Designing a minibinder against a Listeria RQC factor

A phenylalanine on a strand, with aliphatic side chains and several lysines and arginines nearby, marks this site on the RQC P-site tRNA stabilizing factor of Listeria innocua serovar 6a. Every structure and binding effect described here is computed, not measured.

Target sequence: MATTMRLDKYLKVSRLIKRRTVAKEVAEKGRIAVNGVTAKPGTNVKSGDELVIRFGPKIVTAKIERLEENAKKEQATEMYTILKEERTDESR

Starting binder, 64 residues: QRRERAGGPAAARFRLRIYLLMEAGADSPEVRRLRRLAERFEYRPGTATEADAREALRLLDEVQ

The binder lays its first helix across that phenylalanine, the target's F55. Each round makes a swap in the binder and compares the result with the reference, the best design so far.

Problem: What does L16→W do in the binder's first helix?

Solution: It is predicted to be harmful. The leucine nestles among the target's L16, I53, F55, V60 and I82, whereas the tryptophan variant cannot be placed reliably. The indole is probably too large for this hydrophobic pocket.

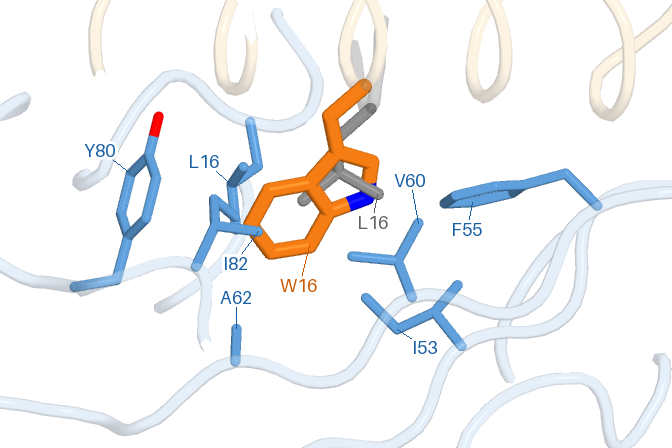
L16→W near target L16, I53, F55 and V60, with the old side chain gray, the new one orange and target residues blue. Here and below, any dashes link polar atoms that lie close in one sampled model; the text goes by what most predictions agree on, which may be fewer bonds.

Problem: How does E23→W fare, further along that helix?

Solution: It ranks worse. The glutamate touches target V26 and F55, forms a salt bridge with R31 and makes a backbone hydrogen bond to K29. With tryptophan the pose is uncertain, so crowding is only a possible explanation.

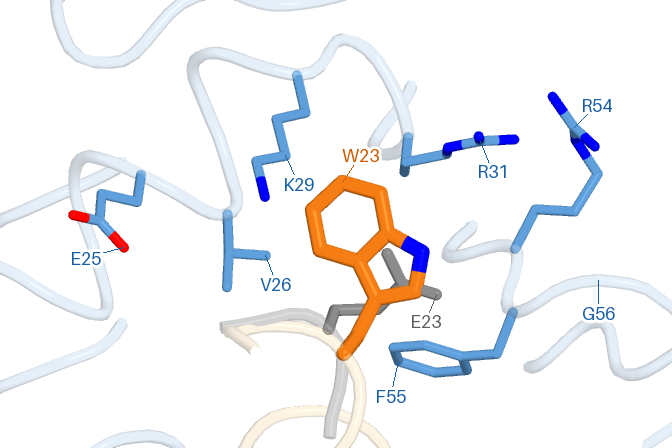
E23→W near target V26, K29, R31 and F55.

Problem: What follows from E4→K, in the binder's opening loop?

Solution: It is predicted to be harmless. Neither residue keeps in contact with the target, which probably explains why reversing the charge matters little. The starting design remains the reference.

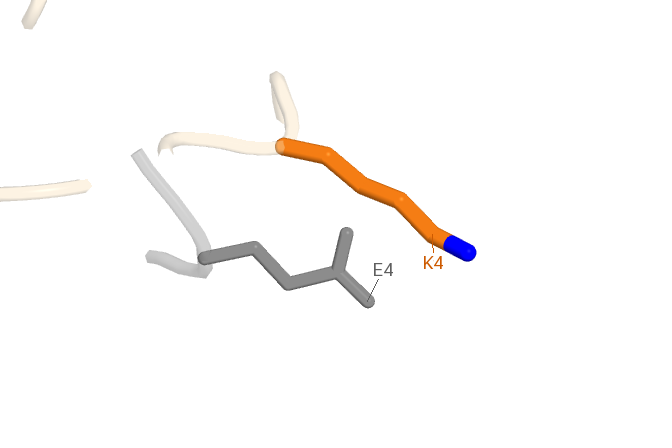
E4→K, with the old binder laid onto the new pose and no target residue close enough to draw.

Problem: What about Q64→R, at the binder's other end?

Solution: Predicted affinity is about the same. Glutamine rests against target I17 and K18 and hydrogen-bonds to the K18 backbone. Arginine only grazes K18 and R19, and binder R13 loses touch with target I82. These contacts seem dispensable, and glutamine stays.

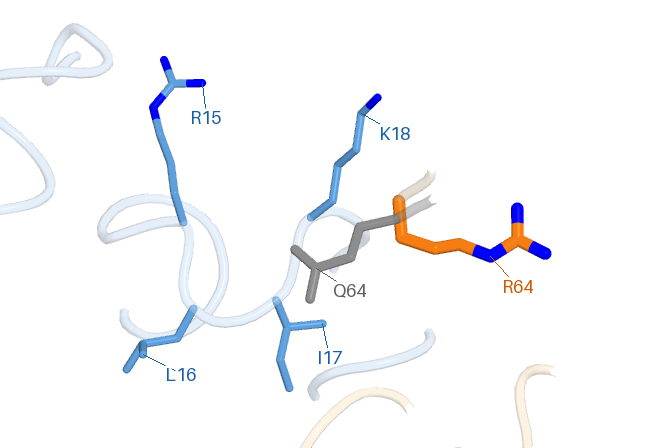
Q64→R near target R15, L16, I17 and K18.

Problem: What is the effect of I18→L, in the first helix?

Solution: It ranks far better and becomes the reference. The contacts do not explain this: neither residue steadily touches the target, and binder Y43 even loses its hydrogen bond to target R87. Leucine generally suits helices better than beta-branched isoleucine, so it may steady the binder's fold.

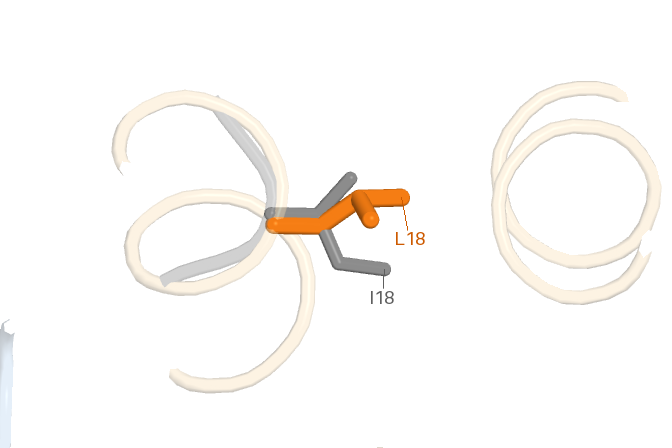
I18→L, with no target residue close enough to draw.

Problem: With L18 in place, how does L20→Y do in the same helix?

Solution: It is a far poorer predicted binder. Leucine lies against the target's hydrophobic L16, I17 and F55, while tyrosine leaves no dependable pose. The patch may lack room for a ring and a partner for its hydroxyl.

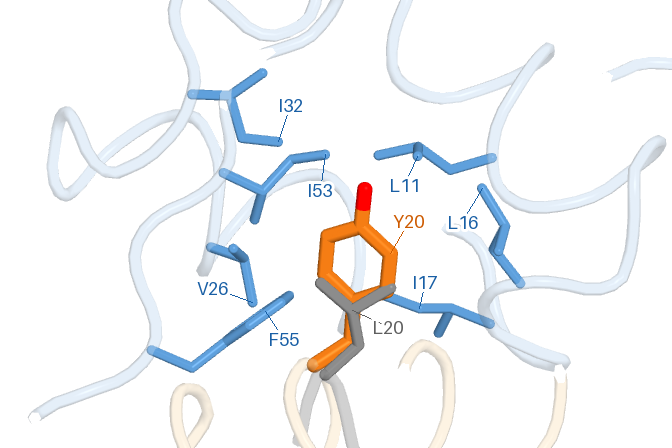
L20→Y near target L16, I17, I53 and F55.

Problem: What happens with R13→S, earlier in the first helix?

Solution: Predicted affinity is much lower. Arginine leans on target T77 and Y80. Serine keeps only Y80, although it adds a hydrogen bond there. That bond may not repay the loss of a long side chain, and serine is also a weaker helix former.

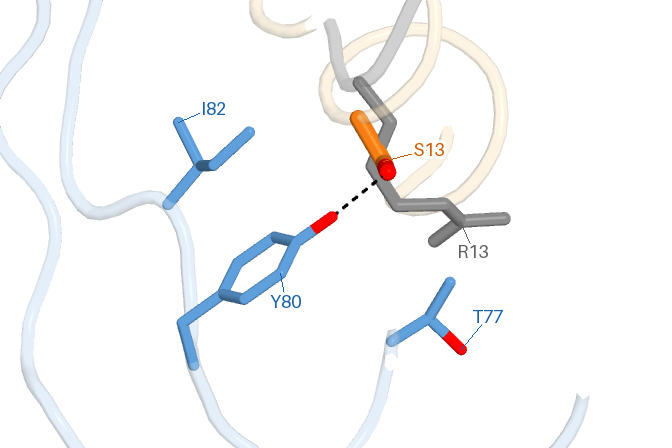
R13→S near target T77, Y80 and I82.

Problem: How does D61→N, in the binder's third helix, compare?

Solution: It ranks worse. Aspartate forms a salt bridge with target K73, but neutral asparagine merely brushes K18. Binder E42 also loses a salt bridge to target R87, while binder Q64 gains a hydrogen bond to the backbone of target L16. The lost charge pairs plausibly account for the decline.

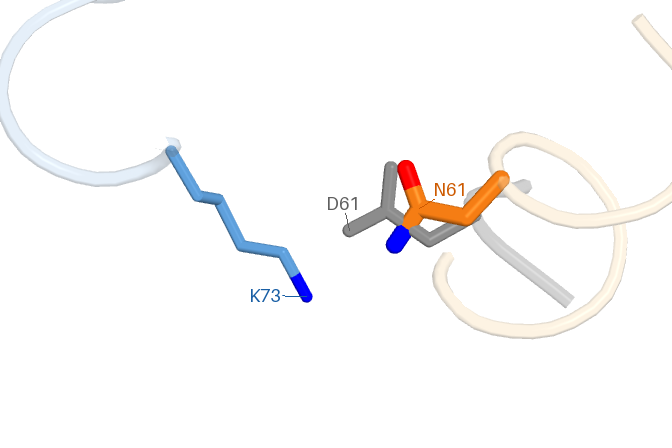
D61→N near target K73.

Problem: What does E23→L bring to the first helix?

Solution: It is predicted to improve binding and is carried forward. Glutamate's salt bridge to target R31 and backbone bond to K29 give way to leucine's contacts with V26, R31 and F55. Binder Y43 also regains its hydrogen bond to target R87. Covering this partly nonpolar surface seems worth more than an exposed charge pair.

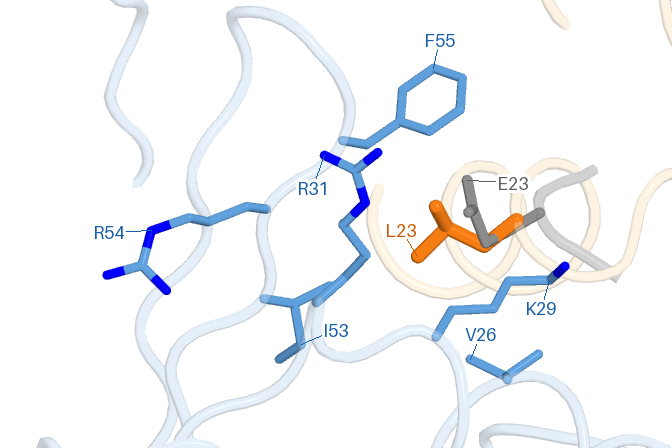
E23→L near target V26, K29, R31 and F55.

Problem: How does L16→Q fare on the reference carrying L18 and L23?

Solution: It is predicted to be very harmful. Leucine fits among target L16, I53, V60 and I82, and the glutamine variant has no reliable placement. Burying an amide there is probably costly. Together with the tryptophan result, this suggests that both size and hydrophobicity matter.

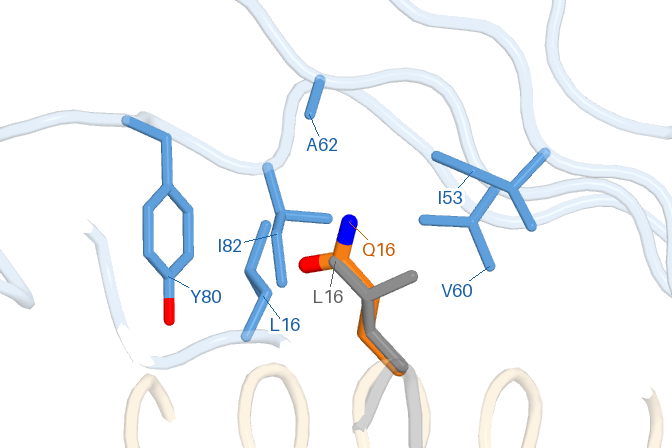
L16→Q, laid onto the earlier pose, near target L16, I53, V60 and I82.

Problem: What comes of R17→W, at the next position?

Solution: It ranks far worse. Arginine hydrogen-bonds to the backbone of target R15 and lies along target L16. The tryptophan variant's pose is uncertain, but a rigid ring is unlikely to reproduce the reach of a flexible hydrogen-bond donor.

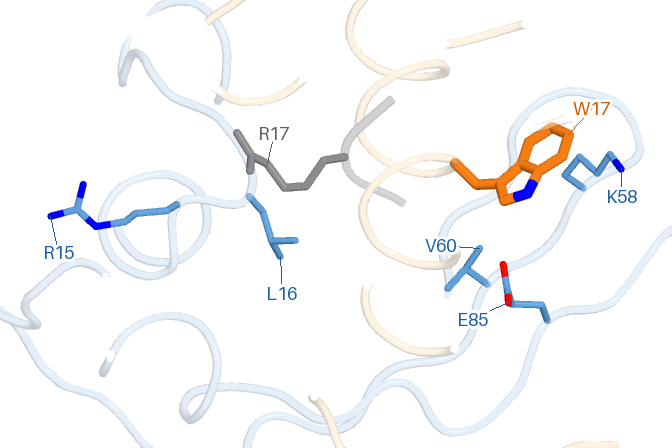
R17→W, laid onto the earlier pose, near target R15 and L16.

Problem: How does Y19→F, which removes a hydroxyl from the first helix, turn out?

Solution: It is predicted to impair binding. Both rings meet target F55, K58 and V60. Phenylalanine adds I53 and R54, and binder L23 reaches target K29. However, binder L16 loses target I53 and binder Y43 loses its bond to target R87. The ring may settle differently and disturb the surrounding fit.

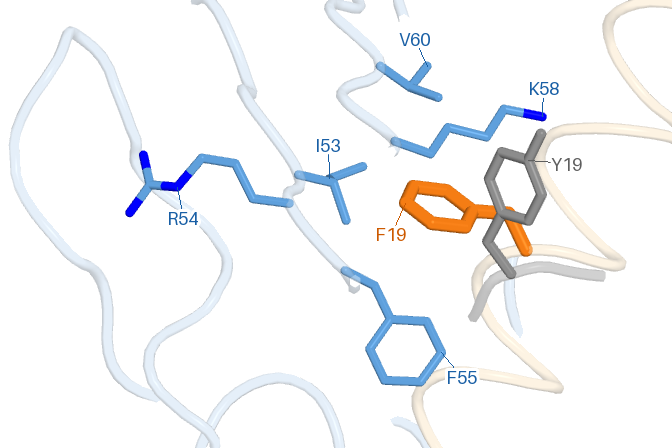
Y19→F near target I53, R54, F55, K58 and V60.

Problem: What does R13→L do in that helix?

Solution: It ranks about the same, so arginine stays. Leucine gives up target T77 but keeps Y80. Since serine also loses T77 and fares far worse, the position seems to need nonpolar bulk or good helix propensity more than a positive charge.

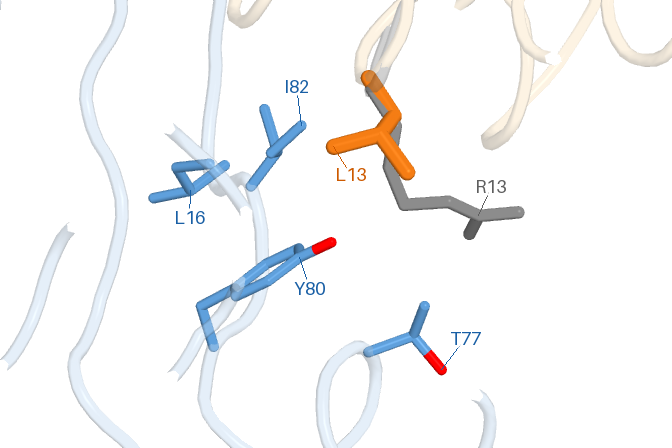
R13→L near target T77, Y80 and I82.

Problem: And R17→N, also in the first helix?

Solution: Predicted affinity is far lower. Arginine's bond to the target R15 backbone and contact with target L16 give way to an uncertain pose. Asparagine can donate hydrogen bonds but is probably too short. With tryptophan also faring badly, arginine's combination of length and polarity appears important.

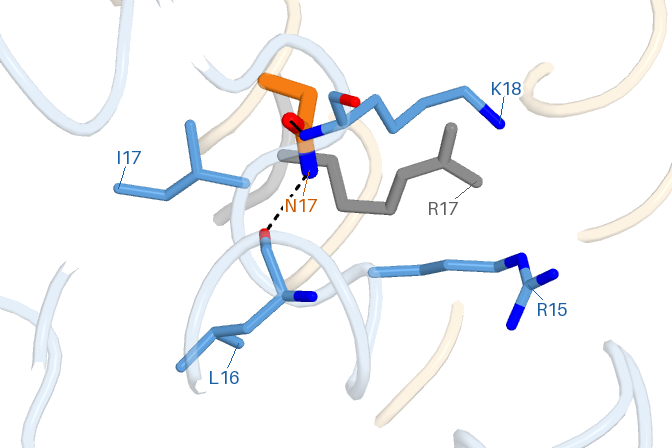
R17→N, laid onto the earlier pose, near target R15, L16 and I17.

Problem: What is the result of E42→Y, in the binder's second helix?

Solution: It is predicted to be helpful and joins the reference. Glutamate's salt bridge to target K58 is replaced by a ring resting against K58 and E85. Binder R15 now also presses against target E85, and binder Y19 gains hydrogen bonds to K58 and E85. The ring may organize this polar edge while removing a negative charge near E85.

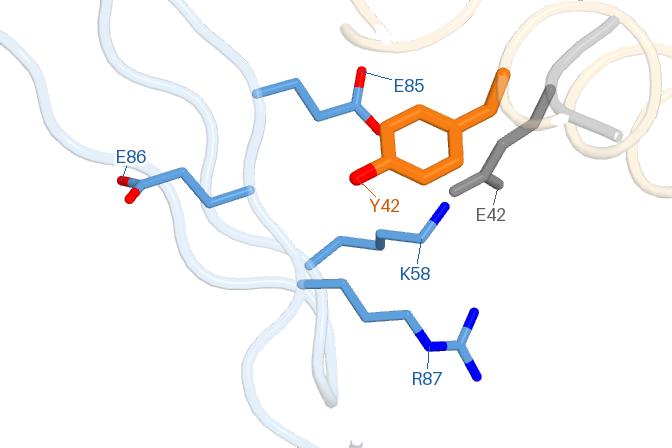
E42→Y near target K58, E85 and R87.

Problem: With Y42 adopted, how does L23→I compare in the first helix?

Solution: It is predicted to be harmless, and leucine is kept. Isoleucine preserves the contacts with target V26, R31 and F55 and adds K29. Either medium-sized aliphatic shape seems to cover this surface adequately.

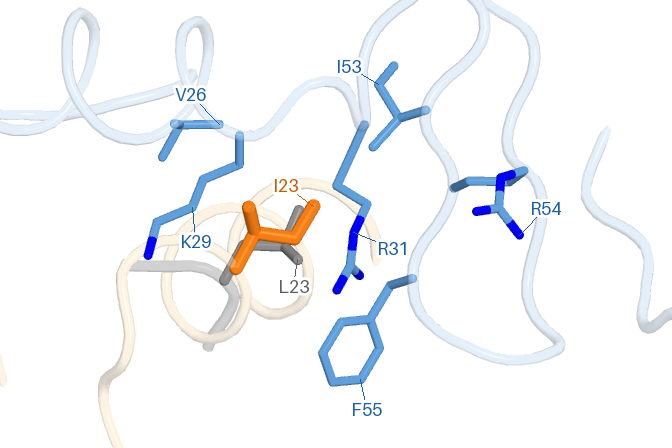
L23→I near target V26, K29, R31 and F55.

Problem: What about L23→Y at the same spot?

Solution: It is a poorer predicted binder. Tyrosine keeps target V26, R31 and F55, adds I53 and R54, and makes hydrogen bonds involving the backbone at K29, R54 and F55. Meanwhile binder Y19 slips off target E85. The extra contacts do not explain the decline, though tryptophan's earlier result also suggests that large rings fit awkwardly here.

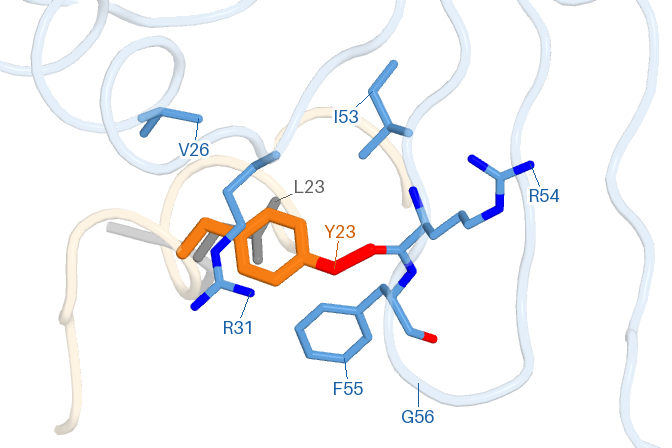
L23→Y near target V26, R31, I53, R54 and F55.

Problem: How does the neighboring swap M22→F fare?

Solution: It ranks far worse. Both side chains touch target F55, but other contacts shift. Binder R17 loses its bond to the target R15 backbone, binder Y19 loses its bond to K58, and binder Y42 trades E85 for a hydrogen bond to R87. The stiffer ring may nudge the helix out of position.

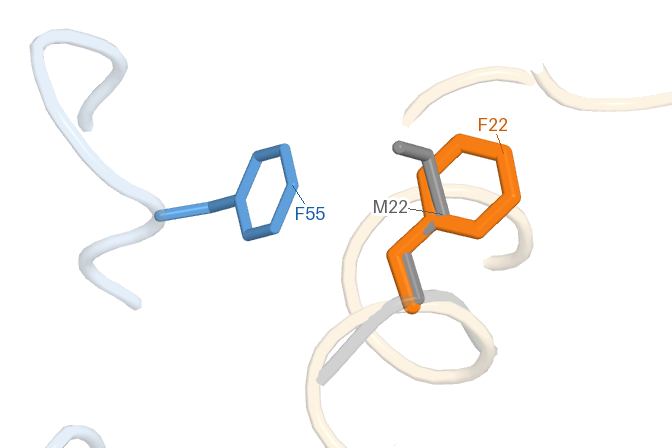
M22→F near target F55.

Problem: What does R5→D do in the binder's opening loop?

Solution: Predicted affinity is essentially unchanged, and arginine stays. Neither residue has a lasting contact with the target. As at position 4, the charge appears to matter little.

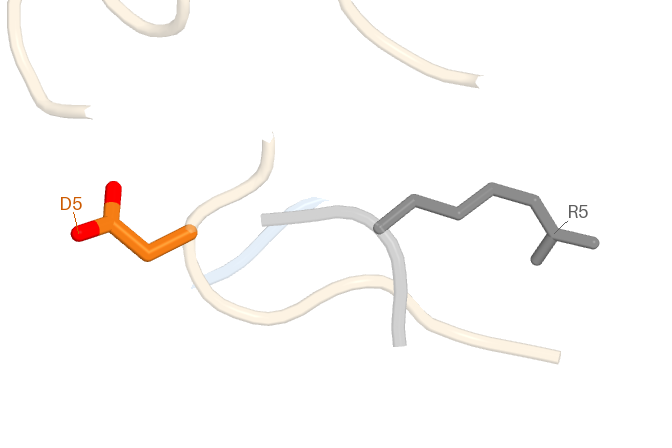
R5→D, with the old binder laid onto the new pose and no target residue close enough to draw.

The best design overall carries I18→L + E23→L + E42→Y. It ranks far better than the start, and its interface is predicted with confidence.

Final binder: QRRERAGGPAAARFRLRLYLLMLAGADSPEVRRLRRLAERFYYRPGTATEADAREALRLLDEVQ

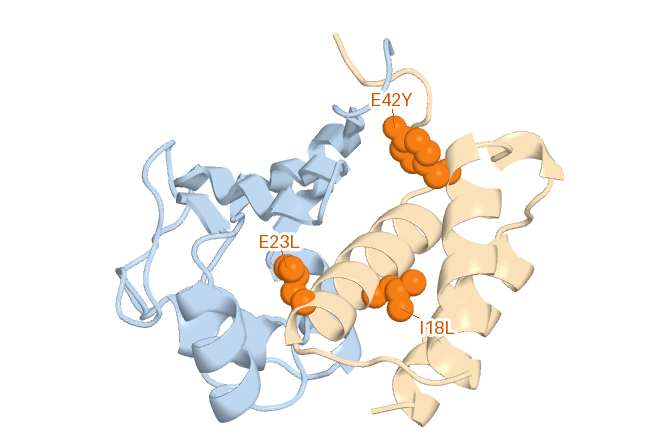
The final complex, with the target pale blue, the binder pale orange and the side chains that differ from the start as orange spheres.

The predictions favor a helix that presents medium-sized hydrophobic side chains to the target's nonpolar patch. Binder L16 sits among target L16, I53, V60 and I82, and binder L20 meets target L16, I17 and I53. Around target F55, they favor flexible methionine at binder position 22 and leucine or isoleucine at 23. Away from the contact surface, leucine is strongly preferred to isoleucine at 18.

At the rim, the predictions favor arginine at binder position 17 to reach the target R15 backbone, tyrosines at 19 and 42 against target K58 and E85, and a sizable side chain such as arginine or leucine at 13 against target Y80. Aspartate is preferred to asparagine at 61, while positions 4, 5 and 64 tolerate the swaps tried. The changes to avoid are aromatic rings at binder positions 16, 17, 20, 22 and 23, a polar side chain at 16, short polar ones at 13 and 17, and loss of the hydroxyl at 19.